Side-chain replacements in an antibody Fv against a DUF86 domain-containing protein

The target is a DUF86 domain-containing protein from Bacillota: MKHRDIQLLKKIISECKDVIRYTNEIGEKGFLKSDIFQKATAMSLLNIGEHANALTRELWTEYKDIQWRKIIDLRNIVAHGYGELRMELIWNLSQKEIPDLMRQLEDLLNRFE

The starting Fv, with VH and VL each numbered sequentially: VH: QVQLQESGPGLVKPSETLSLTCTVSGFSDDIVGYHWVRQAPGKGLEWLGVIRYTGKAYYNTPFTSRLTISVDTSKNQFSLKLSSVTAADTAVYYCARLQVQEGSHWGQGTLVTVSS VL: EIVLTQSPDFQSVTPKEKVTITCRASQSVFFFLHWYQQKPDQSPKLLIKHADTLVSGIPSRFSGSGSGTDFTLTINSLEAEDAATYYCQQGFSYPLTFGQGTKLEIK

This is the structural model for those sequences.
Amino acid sequence: MKHRDIQLLKKIISECKDVIRYTNEIGEKGFLKSDIFQKATAMSLLNIGEHANALTRELWTEYKDIQWRKIIDLRNIVAHGYGELRMELIWNLSQKEIPDLMRQLEDLLNRFE
Amino acid sequence: QVQLQESGPGLVKPSETLSLTCTVSGFSDDIVGYHWVRQAPGKGLEWLGVIRYTGKAYYNTPFTSRLTISVDTSKNQFSLKLSSVTAADTAVYYCARLQVQEGSHWGQGTLVTVSS
Amino acid sequence: EIVLTQSPDFQSVTPKEKVTITCRASQSVFFFLHWYQQKPDQSPKLLIKHADTLVSGIPSRFSGSGSGTDFTLTINSLEAEDAATYYCQQGFSYPLTFGQGTKLEIK
Repeated sequence: MKHRDIQLLKKIISECKDVIRYTNEIGEKGFLKSDIFQKATAMSLLNIGEHANALTRELWTEYKDIQWRKIIDLRNIVAHGYGELRMELIWNLSQKEIPDLMRQLEDLLNRFE
Repeated sequence: QVQLQESGPGLVKPSETLSLTCTVSGFSDDIVGYHWVRQAPGKGLEWLGVIRYTGKAYYNTPFTSRLTISVDTSKNQFSLKLSSVTAADTAVYYCARLQVQEGSHWGQGTLVTVSS
Repeated sequence: EIVLTQSPDFQSVTPKEKVTITCRASQSVFFFLHWYQQKPDQSPKLLIKHADTLVSGIPSRFSGSGSGTDFTLTINSLEAEDAATYYCQQGFSYPLTFGQGTKLEIK
């Protein structure tokens, strides 16, 4: 695995931790009322997608069990602004997908140690 | 334990305004959207719109000129008004919570017939 | 508007058999796809939320899969009480939309 891929994976994991921390701190009701937490979480989701898009094709091919396209497509959830429906979707994504993504990538990195 | 109940007249004359109320009982959250969905006899489900307790509403495009959804937070009620009705508006009307972590909740529905 | 197309429109099924209903979205809805059951003269009942999550109280013979544009509802061993119309619904973009429905009957 190239050094650049390792650094990008670590950045993705860091953003996942931030999402988990933000959403745990404020809870669902607070999140849907706070534009600051909404913007911070949305930016972290965007960054996760951008970092995944920058990974090598070799990494994607070697670890096909990870749904890389789905991770990259997180950018599309934030693309339409910060309307109330979008914030509900972002909340549900942060609860359903982000903890599992973080565990998958941590397991991936542990295979190299 | 959330329950929704539609109420209102079952018969409305053409060109008049269809008016329904949905009463929410049990535990309710002021950030959740409450939806109106209708079903013409023998047909599929048609989403009409949504409102939150803040008063913010979104309507399905064909209805933007005729449909108003409003809320009375002190009574835990939200209402639907559909103006200038025709026979095509004959349907069972449901109120519902469609996107909640605990699952969806639907009223039992009320048939509204548009007829002279 | 996101169009949801179900297949088949109608299916007559022998009890105990496996049933598969598909839903195809005109554009990606990620996992924001839900499945409802509706029996005659009843309100729709949520079976599966977020593509694959079984709602509490729904029998385990029901399952869902898929993401993006292609989704499947499966009933692993059909029971007589499962005769109903099934709808997929996307919660990704306003206007929210439903599939046209799939009617299941028992042979």

Nothing here has been made or tested; structures and binding effects alike are computed.

1. The candidate combines VL F30->M and VL Y94->F. VL F30 rests against target D73, N76 and I77, and VL Y94 against target L85. Checked in silico, the pair looks like a major downgrade. The methionine reaches only target L74, the new phenylalanine keeps target L85, and VL F92 loses target L89. Losing the ring at VL 30 may matter, but the two effects cannot be separated.

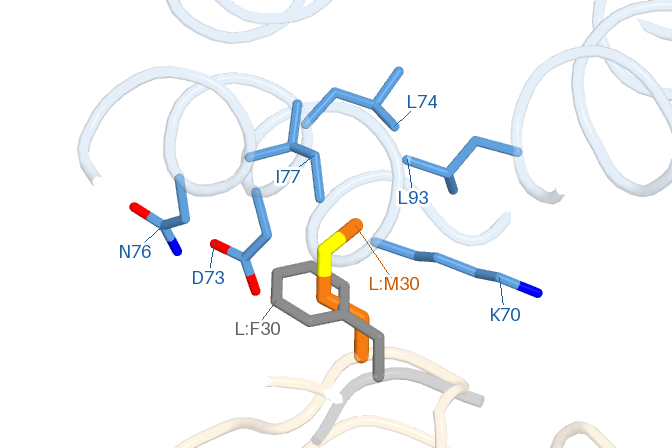
VL F30->M, old side chain gray and new orange, with target residues including D73, L74, N76 and I77 in blue. Only one of the repeated predictions is pictured each time, with dashes for its possible hydrogen bonds; a bond that most other predictions lack is treated as absent in the text.

2. VL Y94->L changes only the CDR-L3 tyrosine lying against target L85. The predicted binding call: greatly weakened relative to the best design so far. No reliable placement emerges, so it is only an inference that a shorter, branched side chain cannot stand in for the ring.

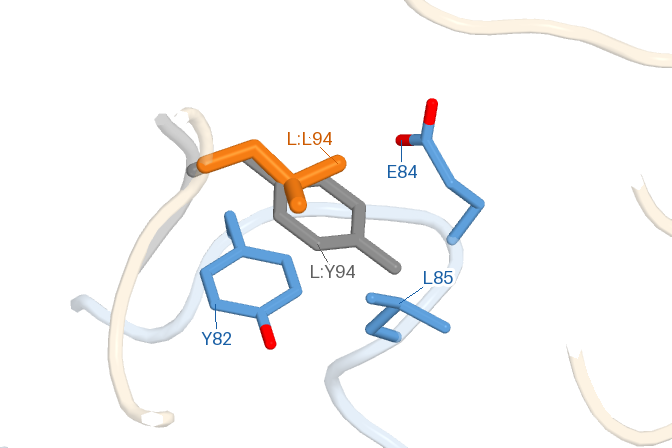
VL Y94->L with target Y82, E84 and L85.

3. VH Y58->F comes with VL F32->I. The tyrosine grazes target E84, and the phenylalanine contacts target L89. Together they seem to diminish predicted affinity. VH F58 has no stable contact, while VL I32 touches target I77 and L89. The Fv shifts, giving VL F31 new contacts but separating VL H50 from target N92 and K96 and breaking the salt bridge from VH R52 to target E84. Those losses may outweigh the gains.

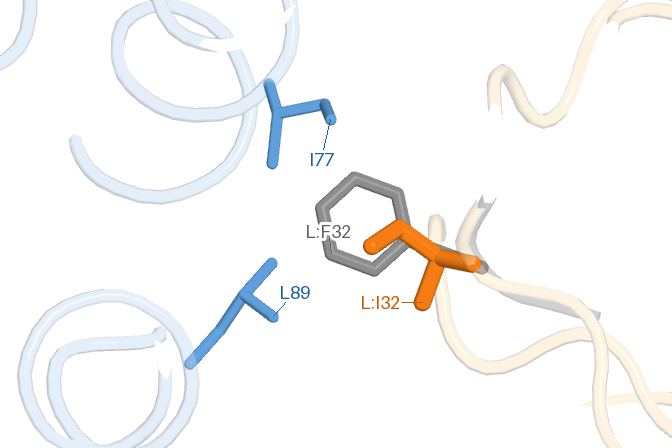
VL F32->I with target I77 and L89, the old binder overlaid on the new pose.

4. VL G91->M adds a side chain where CDR-L3 just brushes target L85 and L89. Owing to this replacement, the modelled complex weakens sharply. Its geometry is uncertain, but the loop may need glycine's small size or backbone freedom.

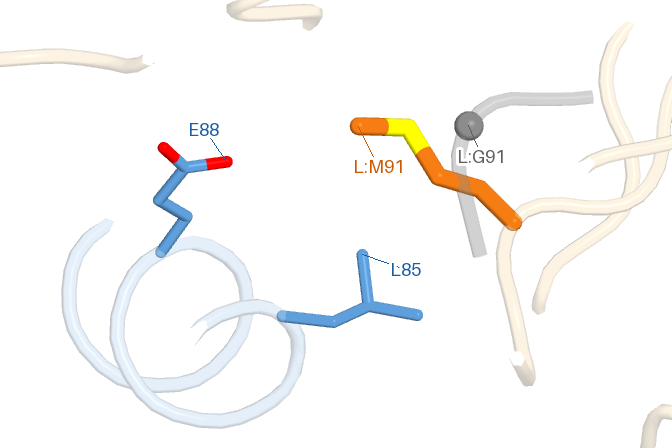
VL G91->M with target L85 and E88.

5. VL F30->K replaces the CDR-L1 ring lying on target D73, N76 and I77. With lysine in place, the Fv is expected to bind far worse. The pose moves and the lysine retains only target N76, forming no salt bridge to target D73. This helix surface probably prefers a broad ring to a flexible, charged chain.

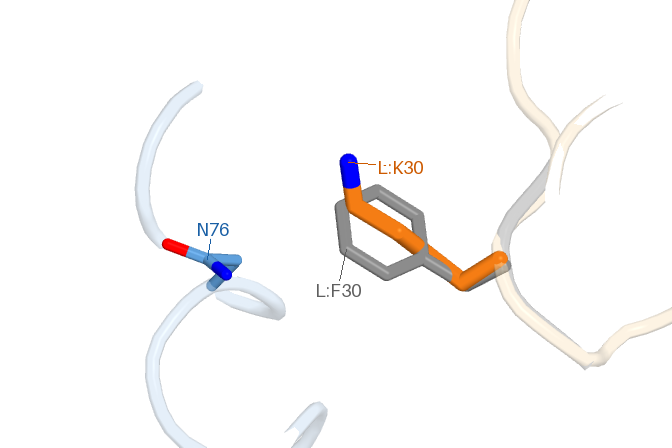
VL F30->K with target N76, the old binder overlaid on the new pose.

6. VL F31->E puts an acid where the ring contacts target L93, K96 and E97. Set against the best design so far, this variant is a much weaker predicted binder. It has no dependable pose. Plausibly, glutamate gives up nonpolar contact and is repelled by target E97, despite the neighboring lysine.

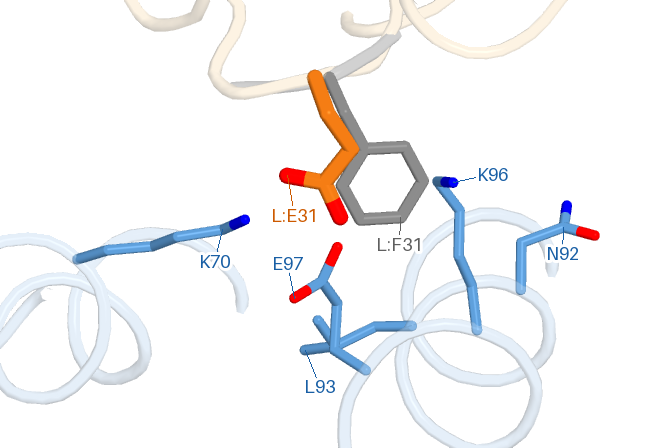
VL F31->E overlaid on the earlier design's pose, with target residues including L93, K96 and E97.

7. VH I31->R changes a CDR-H1 residue touching target K29, L32 and K33. On computation it looks like a wash, so isoleucine stays. Arginine sits near the like charge of target K29, while the shifted pose lets VH Q101 contact target K96 and hydrogen-bond to target E97. Such gains may offset the repulsion and the lost packing.

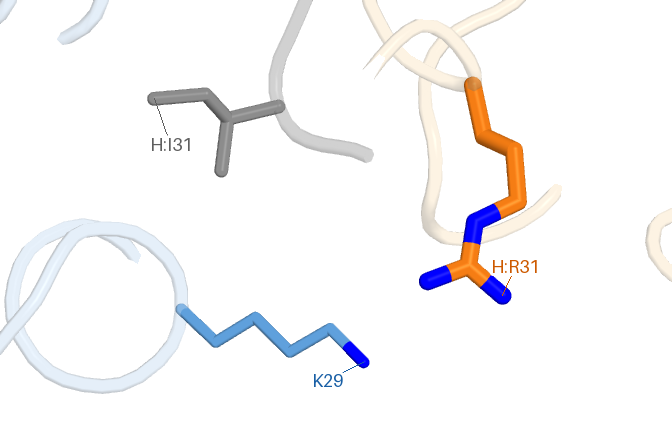
VH I31->R with target K29, the old binder overlaid on the new pose.

8. VL F92->G is paired with VL Y94->K. VL F92 lies against target R86 and L89, with a backbone hydrogen bond to the arginine, and VL Y94 covers target L85. The computed call is severely weakened binding. No trustworthy pose results. Removing both rings probably strips nonpolar surface from CDR-L3, though their separate costs are unknown.

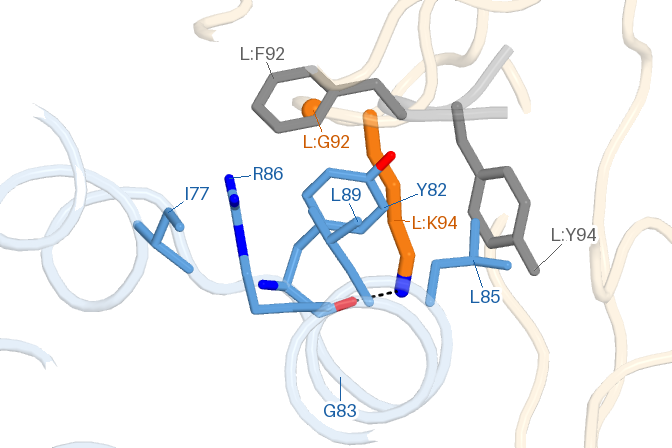
VL F92->G and VL Y94->K with target residues including L85, R86 and L89.

9. VL G91->R returns to the glycine skimming target L85 and L89. It seems to cut modelled affinity drastically. Yet the arginine forms a salt bridge with target E88, and VH D29 gains one with target K29. The contacts do not explain the drop; as with methionine, the loop may tolerate bulk poorly.

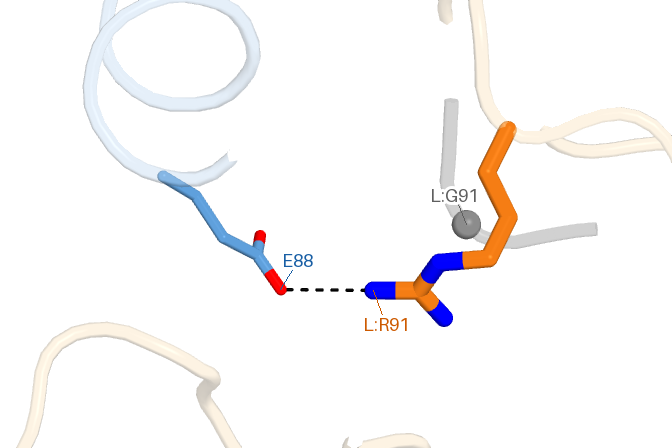
VL G91->R with target E88.

10. VL F30->Y adds a hydroxyl to the ring on target D73, N76 and I77. Owing to this change, the predicted complex strengthens, and the candidate becomes the best design so far. Tyrosine stays against target I77 and hydrogen-bonds to target N76. Unlike methionine or lysine, it likely preserves the aromatic fit while adding a polar partner.

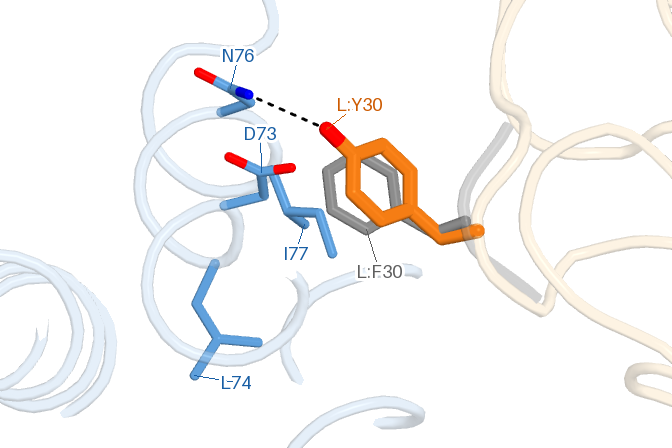
VL F30->Y with target D73, L74, N76 and I77.

11. VH V32->Q and VL T53->E are added next. The valine has no consistent target contact, and the threonine only grazes target K96. With both in place, the Fv is predicted to bind better, and both carry forward. VH Q32 contacts target E88 and hydrogen-bonds to target N92, while VL E53 forms a salt bridge with target K70 despite nearby target E97. The pose shifts, and VL Y30 loses its hydrogen bond. The new polar contacts probably help, but neither replacement can be credited alone.

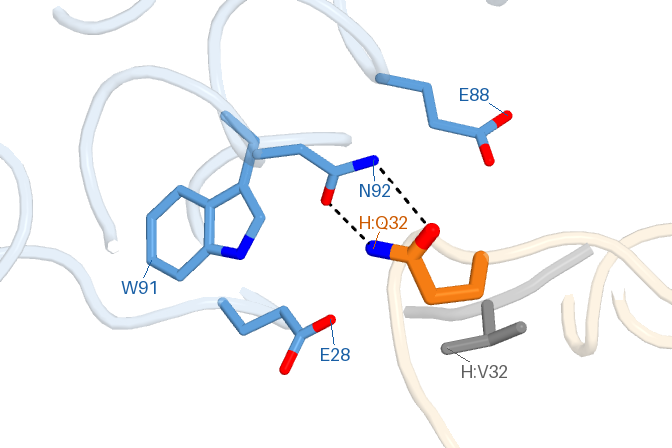
VH V32->Q with target E28, E88, W91 and N92, the old binder overlaid on the new pose.

12. VL D52->T replaces a CDR-L2 aspartate whose salt bridge, initially to target K96, now goes to target K70. Against the best design so far, this variant is a weaker binder in the model. Threonine hydrogen-bonds to the same lysine, and VH I31 loses a backbone hydrogen bond to target E28. A neutral hydroxyl is presumably a poorer partner for lysine than a carboxylate.

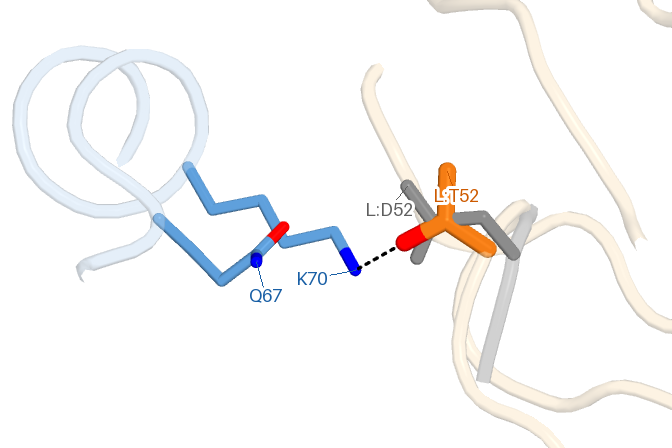
VL D52->T with target Q67 and K70.

13. VH Q101->T accompanies VL F92->Y. The CDR-H3 glutamine contacts target N92 and K96 and hydrogen-bonds to target E97; the phenylalanine now touches target I77 and H80. In silico, this looks like a downgrade. VL Y92 hydrogen-bonds to the target N76 backbone and contacts target H80 and R86, but VH T101 hardly reaches the target, and VH K56 loses a salt bridge to target E84. Threonine's shorter reach may be responsible, though it is not tested alone.

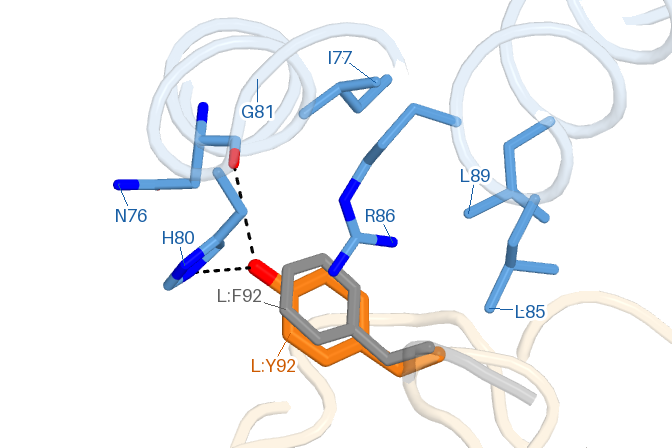
VL F92->Y with target residues including N76, I77, H80 and R86.

14. VH R52->Y replaces the CDR-H2 arginine that forms salt bridges with target E84 and E88. The predicted binding call: improved, making this the best design so far. Tyrosine lies against both glutamates and hydrogen-bonds to target E88. The VH G33 backbone also bonds to target E88, and VH Y58 to target E84. This network and the ring's packing apparently outweigh the lost charge pairs.

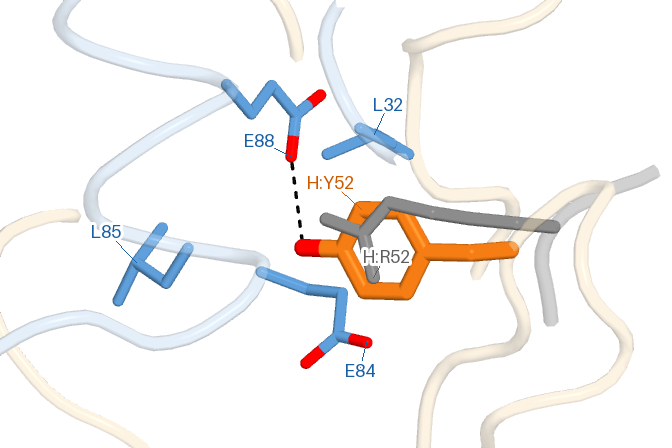
VH R52->Y with target L32, E84, L85 and E88.

15. VH G33->Y places a ring on the glycine whose backbone bonds to target E88. It seems to diminish computed affinity greatly. Tyrosine finds no lasting contact, the pose shifts, and VH I31 leaves target E28, F31 and L32. The bulk likely prevents CDR-H1 from approaching closely.

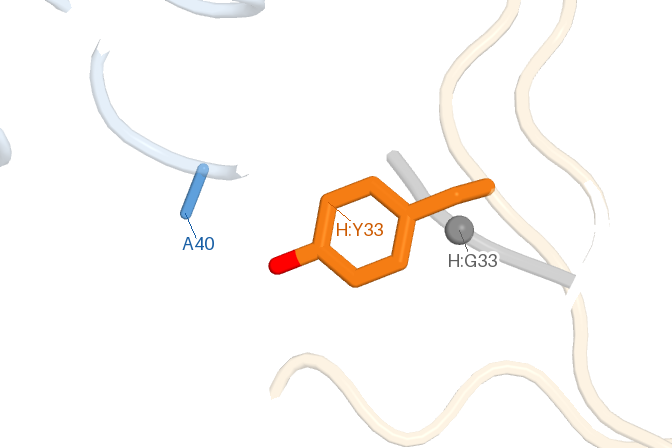
VH G33->Y with target A40, the old binder overlaid on the new pose.

The best design overall is candidate 14, carrying VH V32->Q, VH R52->Y, VL F30->Y and VL T53->E. It is predicted to bind far better than the start, with a confidently modelled interface.

Its sequence: VH: QVQLQESGPGLVKPSETLSLTCTVSGFSDDIQGYHWVRQAPGKGLEWLGVIYYTGKAYYNTPFTSRLTISVDTSKNQFSLKLSSVTAADTAVYYCARLQVQEGSHWGQGTLVTVSS VL: EIVLTQSPDFQSVTPKEKVTITCRASQSVYFFLHWYQQKPDQSPKLLIKHADELVSGIPSRFSGSGSGTDFTLTINSLEAEDAATYYCQQGFSYPLTFGQGTKLEIK

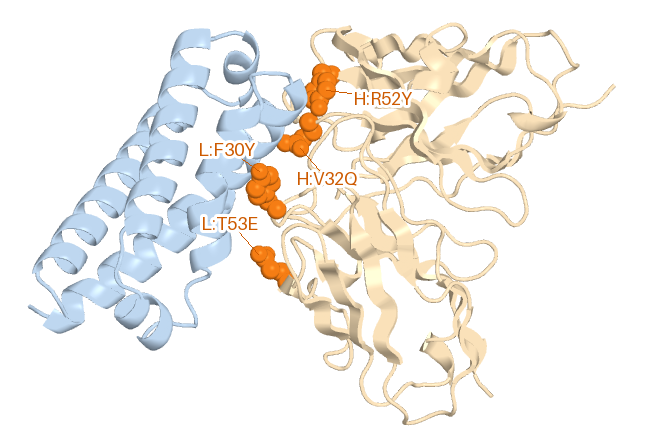
The final complex, target pale blue and binder pale orange, with side chains that differ from the start as orange spheres.

On VL, the predictions favor aromatic side chains: Y30 and F31 along the target helix bearing K70, D73 and N76, F32 on target I77 and L89, F92 on target H80 and R86, and Y94 on target L85. The evidence is clearest at VL 30, 31 and 94, each changed alone. They also favor acidic partners for target K70, namely VL D52 and possibly VL E53.

On VH, they favor neutral hydrogen-bonding side chains with enough reach: Y52 and Y58 at target E84 and E88, Q32 at target N92, and Q101 at target E97, although only Y52 is isolated by a single replacement. VH I31 supplies nonpolar contact with target F31, L32 and W91.

They disfavor bulky residues at VL G91 and VH G33, and trading the VL rings for charged or aliphatic side chains. A salt bridge alone is a poor guide: one candidate gains a bridge to target E88 and fares far worse, while another gives it up and improves.